Client: The target is a phage integrase family protein from Geodermatophilus amargosae: MATTDQVFALHDAVAEHLRPAMLLGAFAGLRTAEVVGLRVVDVDLEAGVVTPVQQAGAMPLKSAMSGESIPIPVELVDQLAAAMRRFPGHTVVTDGMRGPSSTWAIERAVLAARRKGVGLPEDFRFHDLRHSCASLLTSRGRT

The starting minibinder is: SKKDLFIKNLVKLLKEKGFSEEVIKTVEEDAKEILYDEDDYEELRSTENNVNSFAREEGGDYDNPEEVKKMKEALLEAFKKAEEEA

A model of the two together, with the target as the first chain:
């Protein structure tokens, strides 16, 4: 389970165009494939929701919870809006060059952050951010 | 497992294609860490964007399209061999 401090240590350690991926994992509970597949049209900034309907490579989502709108905190709305302005593309998370990111790039970024010694467990993986989504909502005092 | 066969074949193919021992070691270490289970392997194999990212990032030099091409060829062949052997 990732702590708030670990989430932001990871966020600060990765390339700027990959930072929204870490926040989506932690605050929206998305898997890497869902993060990569999340399109700009799948984000409703005004309503404060994201609706992941496909994965990396346009593969269908496997679970019944996939494709449902997920409410996100206002702080995440602000961060996604800024990222989409700074790194434009068809997807929310890009390769920094208007193209889509990849699950490989995201997982490699987590691995590189671990190796820098930013306070992550030795076996920390991107999917551990999903557990922190529930934990961060509780620990941030949001009710 | 297909993941383990893939990594084994990839390392062999990179040696055959003349990649340095340092690059091959890095690729092997990264693959073992990132490809945690068979679902991770399948996601890599089935997604062109992941293969392209792997080739650019593990090949080491965005400015050398020949190195990126050789890495991508090795990846595609390693997938084929792992699927055939499994």
């Amino acid at each position: 389970m990732a702590t708030t401090d670990q989430v932001f240590a990871l966020h600060d350690a990765v390339a700027e165009h990959l930072r929204p991926a870490m926040l989506l994992g932690a605050f929206a509970g998305l898997r890497t494939a869902e993060v990569v597949g999340l399109r700009v049209v799948d984000v409703d900034l005004e309503a404060g929701v994201v609706t992941p309907v496909q994965q990396a490579g346009a593969m269908p989502l496997k679970s019944a919870m996939s494709g449902e709108s997920i409410p996100i905190p206002v702080e995440l709305v602000d961060q996604l809006a800024a990222a989409m302005r700074r790194f434009p593309g068809h997807t929310v998370v890009t390769d920094g060059m208007r193209g889509p990111s990849s699950t490989w790039a995201i997982e490699r970024a987590v691995l590189a952050a671990r190796r820098k010694g930013v306070g992550l467990p030795e076996d920390f993986r991107f999917h551990d951010l999903r557990h922190s989504c529930a934990s961060l909502l509780t620990s941030r005092g949001r009710t | 497992s297909k993941k383990d066969l893939f990594i084994k074949n990839l390392v062999k193919l990179l040696k055959e294609k003349g990649f340095s021992e340092e690059v091959i070691k890095t690729v092997e270490e990264d693959a073992k860490e990132i490809l945690y289970d068979e679902d991770d392997y399948e996601e890599l194999r089935s997604t062109e964007n992941n293969v392209n990212s792997f080739a650019r990032e593990e090949g080491g030099d965005y400015d050398n399209p020949e190195e990126v091409k050789k890495m991508k060829e090795a990846l595609l062949e390693a997938f084929k061999k792992a699927e055939e052997e499994a």

Consultant: Every structure and binding outcome here is predicted, not measured.

Client: Take binder substitutions E33R, I34D, E57A and E58A. In helix 2, E33 pairs with target R114 and I34 contacts target W104, E107, R108 and L111; in helix 4, E57 and E58 pair with target R108. Does this design retain less affinity than the starting parent?

Consultant: Yes, far less is predicted, with no reliable pose. Removing acids that face arginines and charging a hydrophobic contact could both contribute.

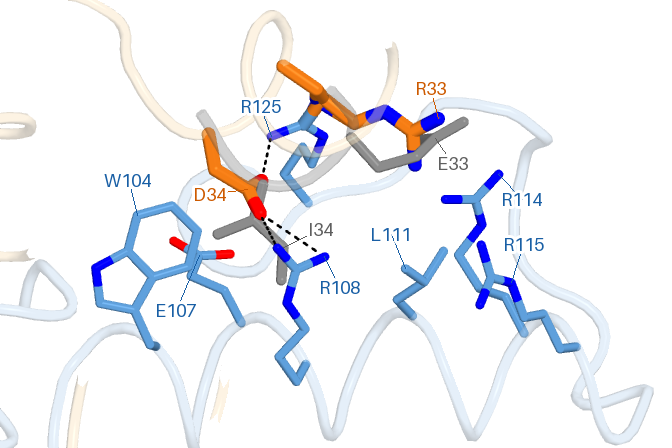
I34D and E33R near target W104, L111 and R114, with old side chains gray, new ones orange and target residues blue. These views use one predicted model apiece and draw its polar contacts as dashes; the description keeps to bonds found in a majority of the models.

Client: Binder A31, in helix 2, only grazes target W104. How does A31V alter recognition?

Consultant: Predicted recognition improves, so this becomes the parent. Valine rests against W104, probably filling space alanine leaves empty, and binder R56 now reaches target M97.

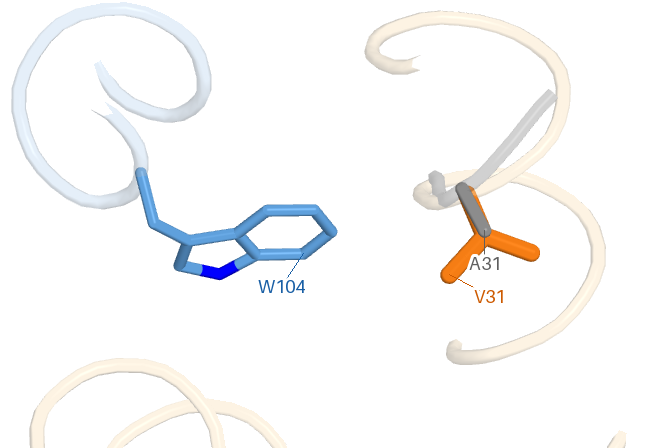
A31V beside target W104.

Client: Next come I34T, L35I, E43D and L44F. Like I34, loop residue L35 and helix 3's L44 touch target W104; E43 brushes target T103. My colleague expects poorer binding. Is that so?

Consultant: Yes, binding is predicted to weaken. T34 loses target R108 and I35 loses steady contact, while F44 keeps W104 and D43 pairs with target K62. Thinner hydrophobic packing may outweigh the new salt bridge.

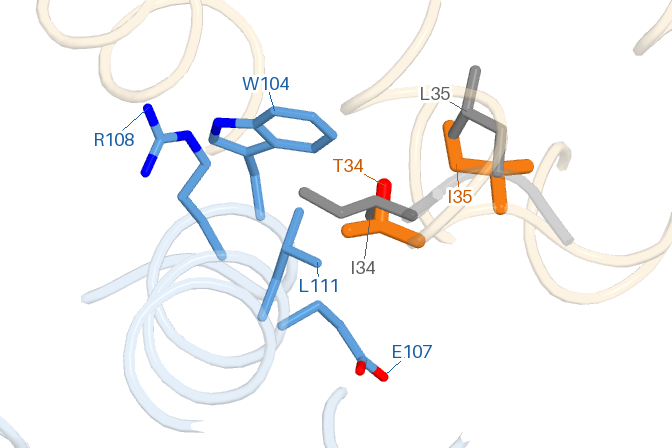
I34T and L35I with target W104, E107, R108 and L111.

Client: Consider E29D, D30T, I34V and L35I. Preceding I34 in helix 2, E29 skims target R115, and D30 pairs with target R108 and R115 while touching L111. Do these hurt binding?

Consultant: Yes, badly, in the prediction. T30 touches target W104 and L111 but forms no salt bridge, and V34 loses R108 and L111. Those losses may add up.

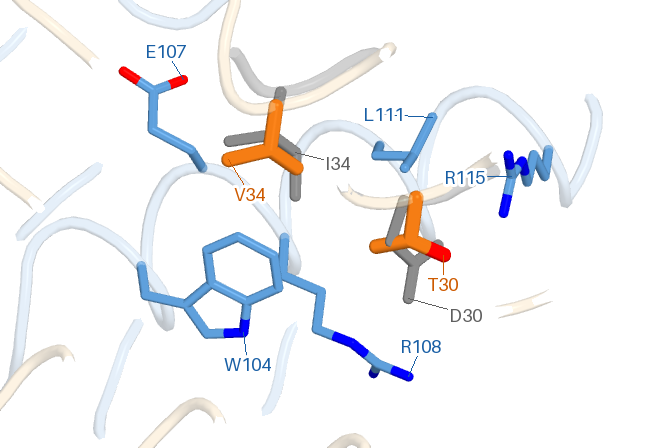
I34V and D30T with target W104, R108, L111 and R115.

Client: E33Y, E43N, F54W and E57K change the partners of target R114, T103, W104 and R108, respectively. Help or hurt?

Consultant: They hurt greatly in the model, which finds no convincing pose. Lysine facing R108 may be repelled, though no substitution is isolated.

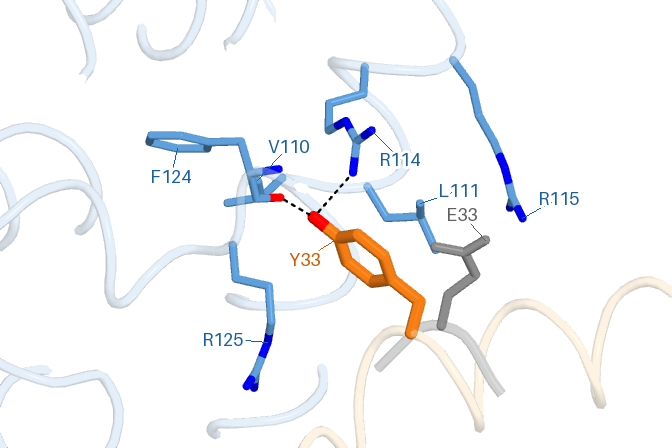
E33Y near target L111, R114 and R125.

Client: Now D30E, I34H, Y36W and D40W. D30 and I34 flank target L111, loop residue Y36 grazes target R125, and helix 3's D40 has no stable partner. Is less affinity retained?

Consultant: Yes, much less is expected, and the placement is uncertain. A polar ring may fit poorly in isoleucine's space.

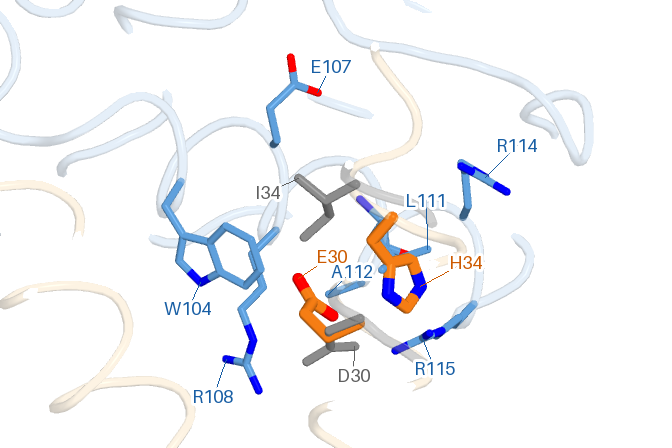
I34H and D30E laid onto the parent's pose, near target W104, R108, L111 and R115.

Client: How do E29D, V31G, N50K and R56E alter recognition? E29 lies near target R115, V31 meets W104, R56 meets M97, and helix 4's N50 hydrogen-bonds to target T103 and the W104 backbone.

Consultant: Modelled recognition worsens sharply, without a dependable pose. Glycine removes valine's packing and may loosen the helix; lysine may suit W104's surroundings poorly.

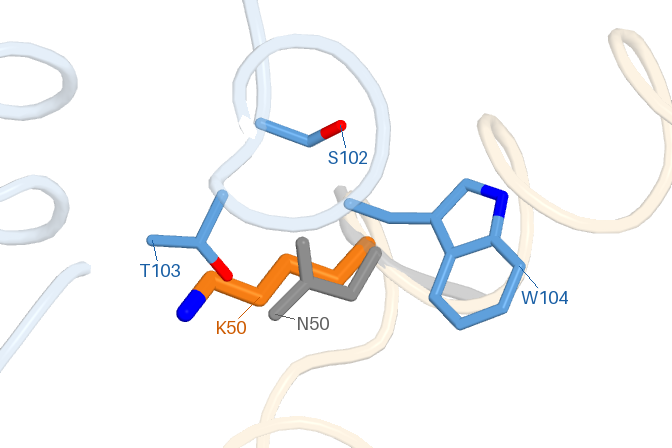
N50K laid onto the parent's pose, beside target S102, T103 and W104.

Client: D30Y, I34Y, R56L and E58Y replace R56, which touches target M97, and residues surrounding target R108. Is my colleague right to expect weaker binding?

Consultant: Yes, predicted binding is far weaker, and no pose is trustworthy. The tyrosines probably crowd the site while removing favorable charges.

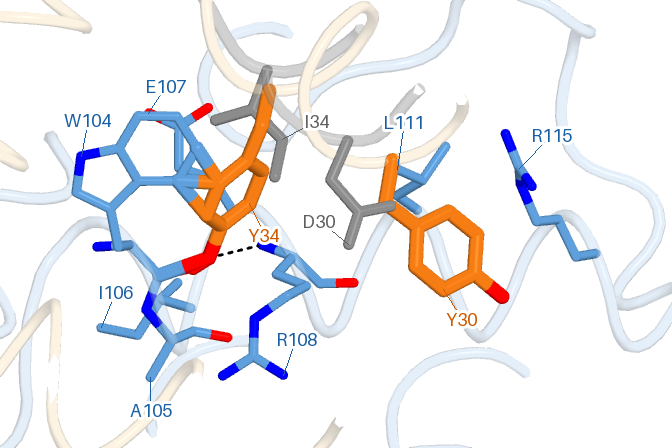
I34Y and D30Y near target W104, R108, L111 and R115.

Client: Does D30N alone hurt, given aspartate's salt bridges to target R108 and R115?

Consultant: No, predicted binding is essentially unchanged, and the parent stays. N30 still touches target L111 and hydrogen-bonds to R115, while binder E58 gains a hydrogen bond to W104. A small polar group apparently suffices without the charge.

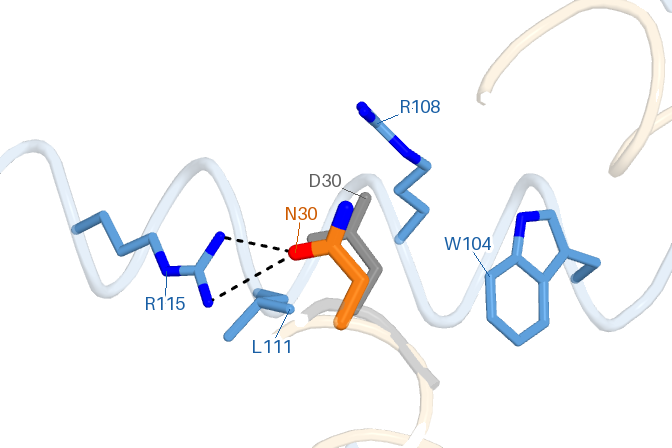
D30N with target R108, L111 and R115.

Client: What about L35Y, L44Q, N49K and F54Y? Helix 4's N49 hydrogen-bonds to the backbone of target S101; the others touch target W104. Help or hurt?

Consultant: They hurt severely in the prediction, leaving the pose unresolved. Extra polar groups around the tryptophan may spoil its hydrophobic enclosure.

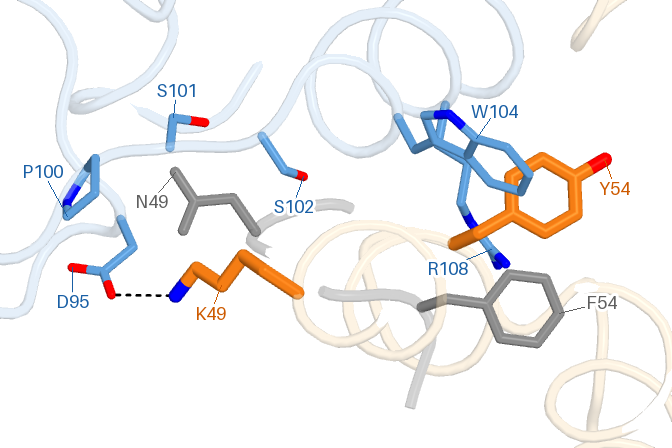
N49K and F54Y near target S101, S102 and W104.

Client: E29D alone shortens the acid that skims target R115. Does it retain less affinity?

Consultant: No, about the same is predicted, so the parent stands. D29 also skims R115, suggesting a peripheral position, although binder L35 and R56 lose their contacts.

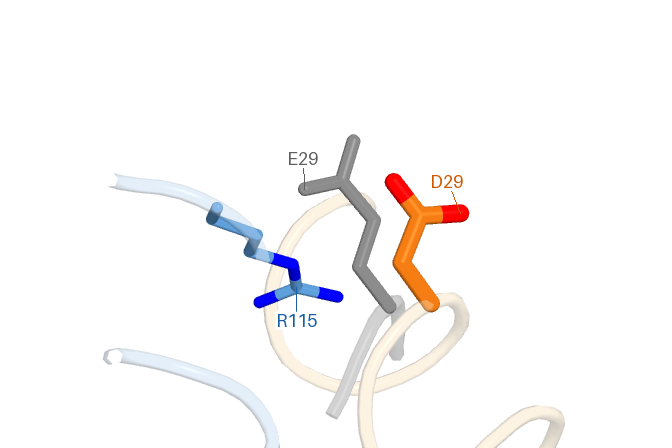
E29D beside target R115.

Client: E57 lies against target R108 and forms a salt bridge with it. How does E57V alter recognition?

Consultant: Computed recognition becomes much worse. Valine touches target A105 and R108 but cannot pair with the charge. The binder seems to shift: its N50 loses its hydrogen bonds, and its E33 pairs with target R125. Glutamate may help set the pose.

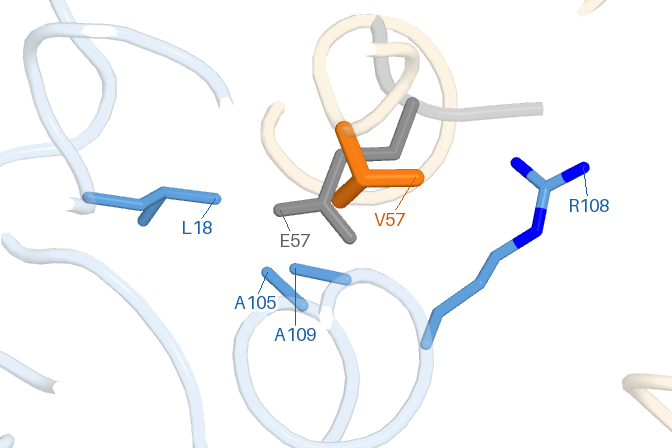
E57V near target A105 and R108, with the old binder laid onto the new pose.

Client: My colleague thinks D30F, replacing the acid between target R108 and R115, binds more poorly. Your opinion?

Consultant: The prediction agrees, by a wide margin. The ring contacts target R108, L111 and R115, but binder L35 and N50 lose their packing against W104. Since asparagine is tolerated, bulk or lost hydrogen bonding is a likelier cause than lost charge.

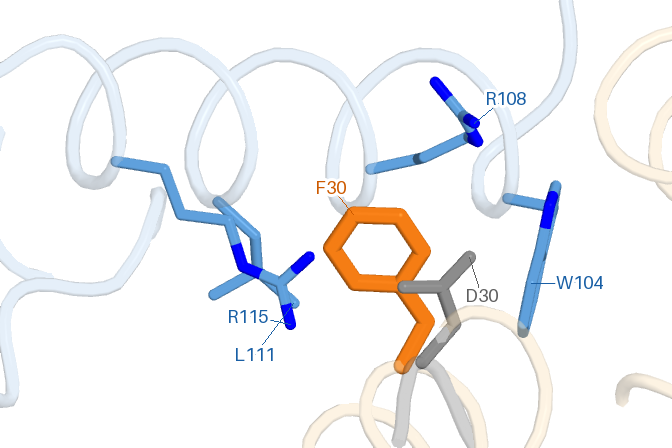
D30F with target W104, R108, L111 and R115.

Client: E43 makes only glancing contact with target T103. Does E43P hurt?

Consultant: Yes, predicted binding falls steeply. Proline makes no lasting contact, and binder E58 loses its packing against target R108. The contacts hardly explain so large a drop; proline may distort helix 3.

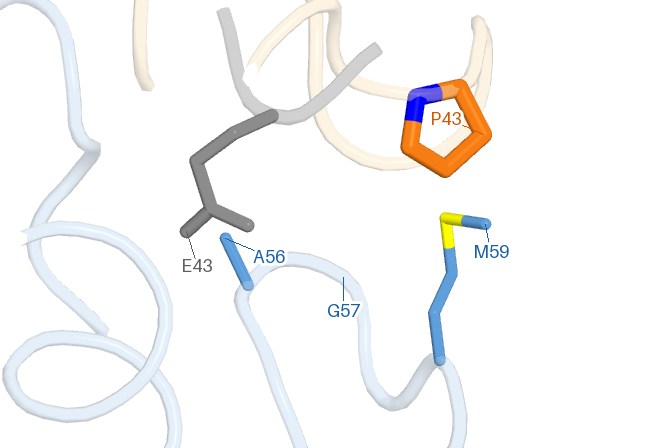
E43P near target A56, G57 and M59, with the old binder laid onto the new pose.

Client: Try E29M, L35F, D40Y and E58Y. E29 brushes target R115, L35 touches W104, D40 lacks a steady partner, and E58 touches W104 and pairs with R108. Help or hurt?

Consultant: They hurt, according to the model. F35 keeps target W104 and Y40 reaches E107, but Y58 trades the R108 salt bridge for a hydrogen bond, possibly a poor exchange.

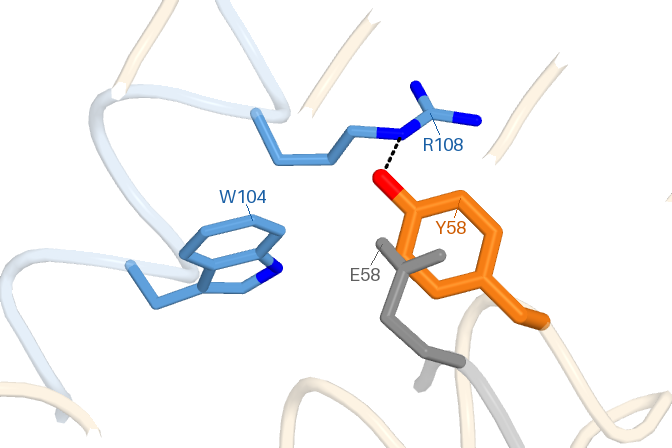
E58Y with target W104 and R108.

Client: I34 nestles among target W104, E107, R108 and L111. Does I34F alone retain less affinity?

Consultant: Yes, far less is predicted, with no credible pose. Phenylalanine is hydrophobic too, so its size or flat shape is probably the problem.

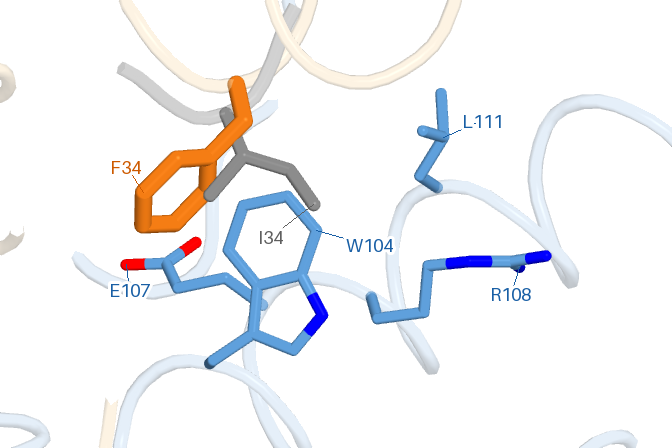
I34F among target W104, E107, R108 and L111.

Client: How do D30P, I34T, L35F and R56E alter recognition? The old residues' partners include target R115, L111, W104 and M97, respectively.

Consultant: Predicted recognition deteriorates greatly, and no pose is secure. T34 and F35 each appear in earlier designs that keep a pose, so proline disrupting helix 2 is a plausible suspect.

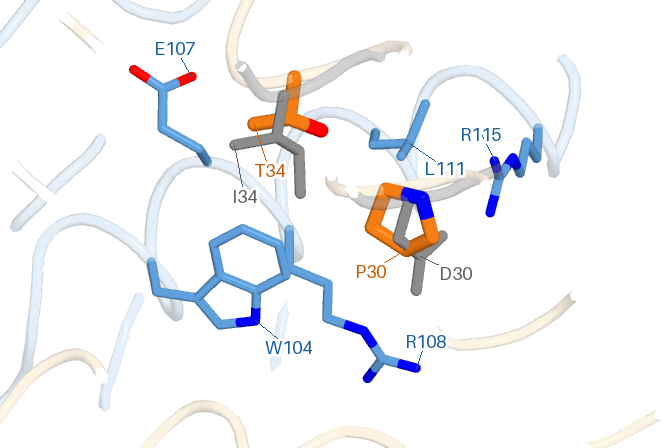
I34T and D30P laid onto the parent's pose, near target W104, R108, L111 and R115.

Client: I34E puts an acid where isoleucine meets target W104, E107, R108 and L111. Does it bind more poorly, as my colleague believes?

Consultant: Yes, modelled binding is much poorer, with no settled placement. Despite nearby R108, partly burying a charge beside E107 is probably costly.

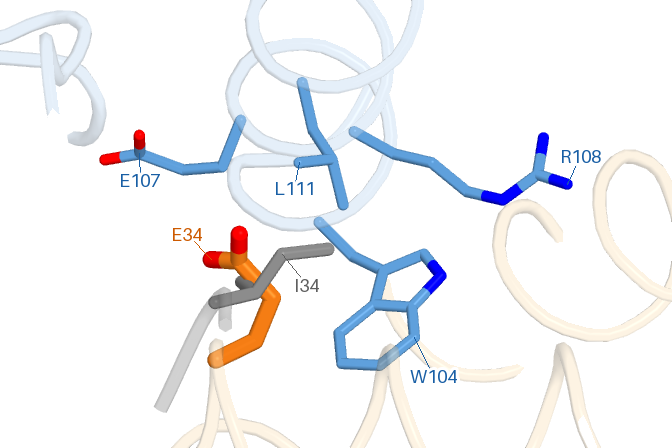
I34E among target W104, E107, R108 and L111.

Client: Take D30N, Y36D, E42I and N50L. D30 pairs with target R108 and R115, Y36 grazes R125, helix 3's E42 has no steady contact, and N50 hydrogen-bonds to T103 and W104. Do they hurt?

Consultant: No, they help predicted binding, and all are kept. N30 hydrogen-bonds to target R115, D36 grazes R125, I42 stays free, and L50 rests against W104 without the hydrogen bonds. Binder E57 and E58 gain contacts with W104, though L44 loses its own. D30N alone is neutral; leucine's hydrophobic fit may matter, but is not isolated.

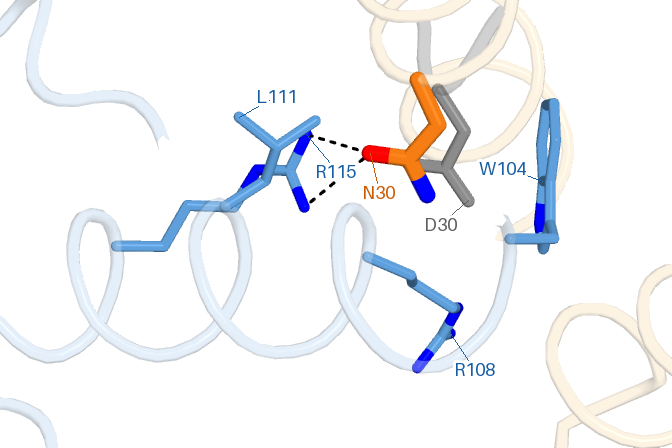
D30N with target W104, R108, L111 and R115.

Client: Which design is best overall?

Consultant: That one, carrying D30N, A31V, Y36D, E42I and N50L. It has a confident modelled interface and is predicted to bind far better than the start: SKKDLFIKNLVKLLKEKGFSEEVIKTVEENVKEILDDEDDYIELRSTENLVNSFAREEGGDYDNPEEVKKMKEALLEAFKKAEEEA

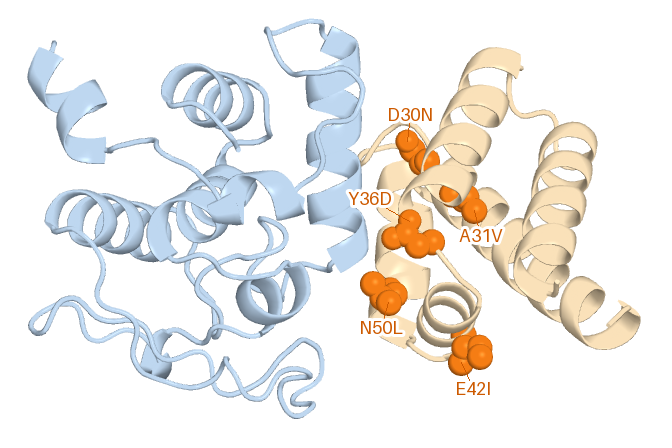
The final complex, with the target pale blue, the binder pale orange and side chains differing from the start as orange spheres.

Client: What does this target want from a binder?

Consultant: The predictions favor a hydrophobic cradle for target W104, built from binder V31, I34, L35, L50 and F54. Valine beats alanine at 31, and no replacement tried at 34 appears in a design that matches its parent.

Around that core, they favor polar partners for the target's arginines: binder E57 and E58 at R108, E33 at R114 and R125, and a small aspartate or asparagine at 30 facing R115. Binder S53 adds a hydrogen bond to target S102, and position 29 accepts either acid.

They disfavor aromatic rings at 30 or 34, charge at 34, valine in place of E57, and proline in the binder's interface helices.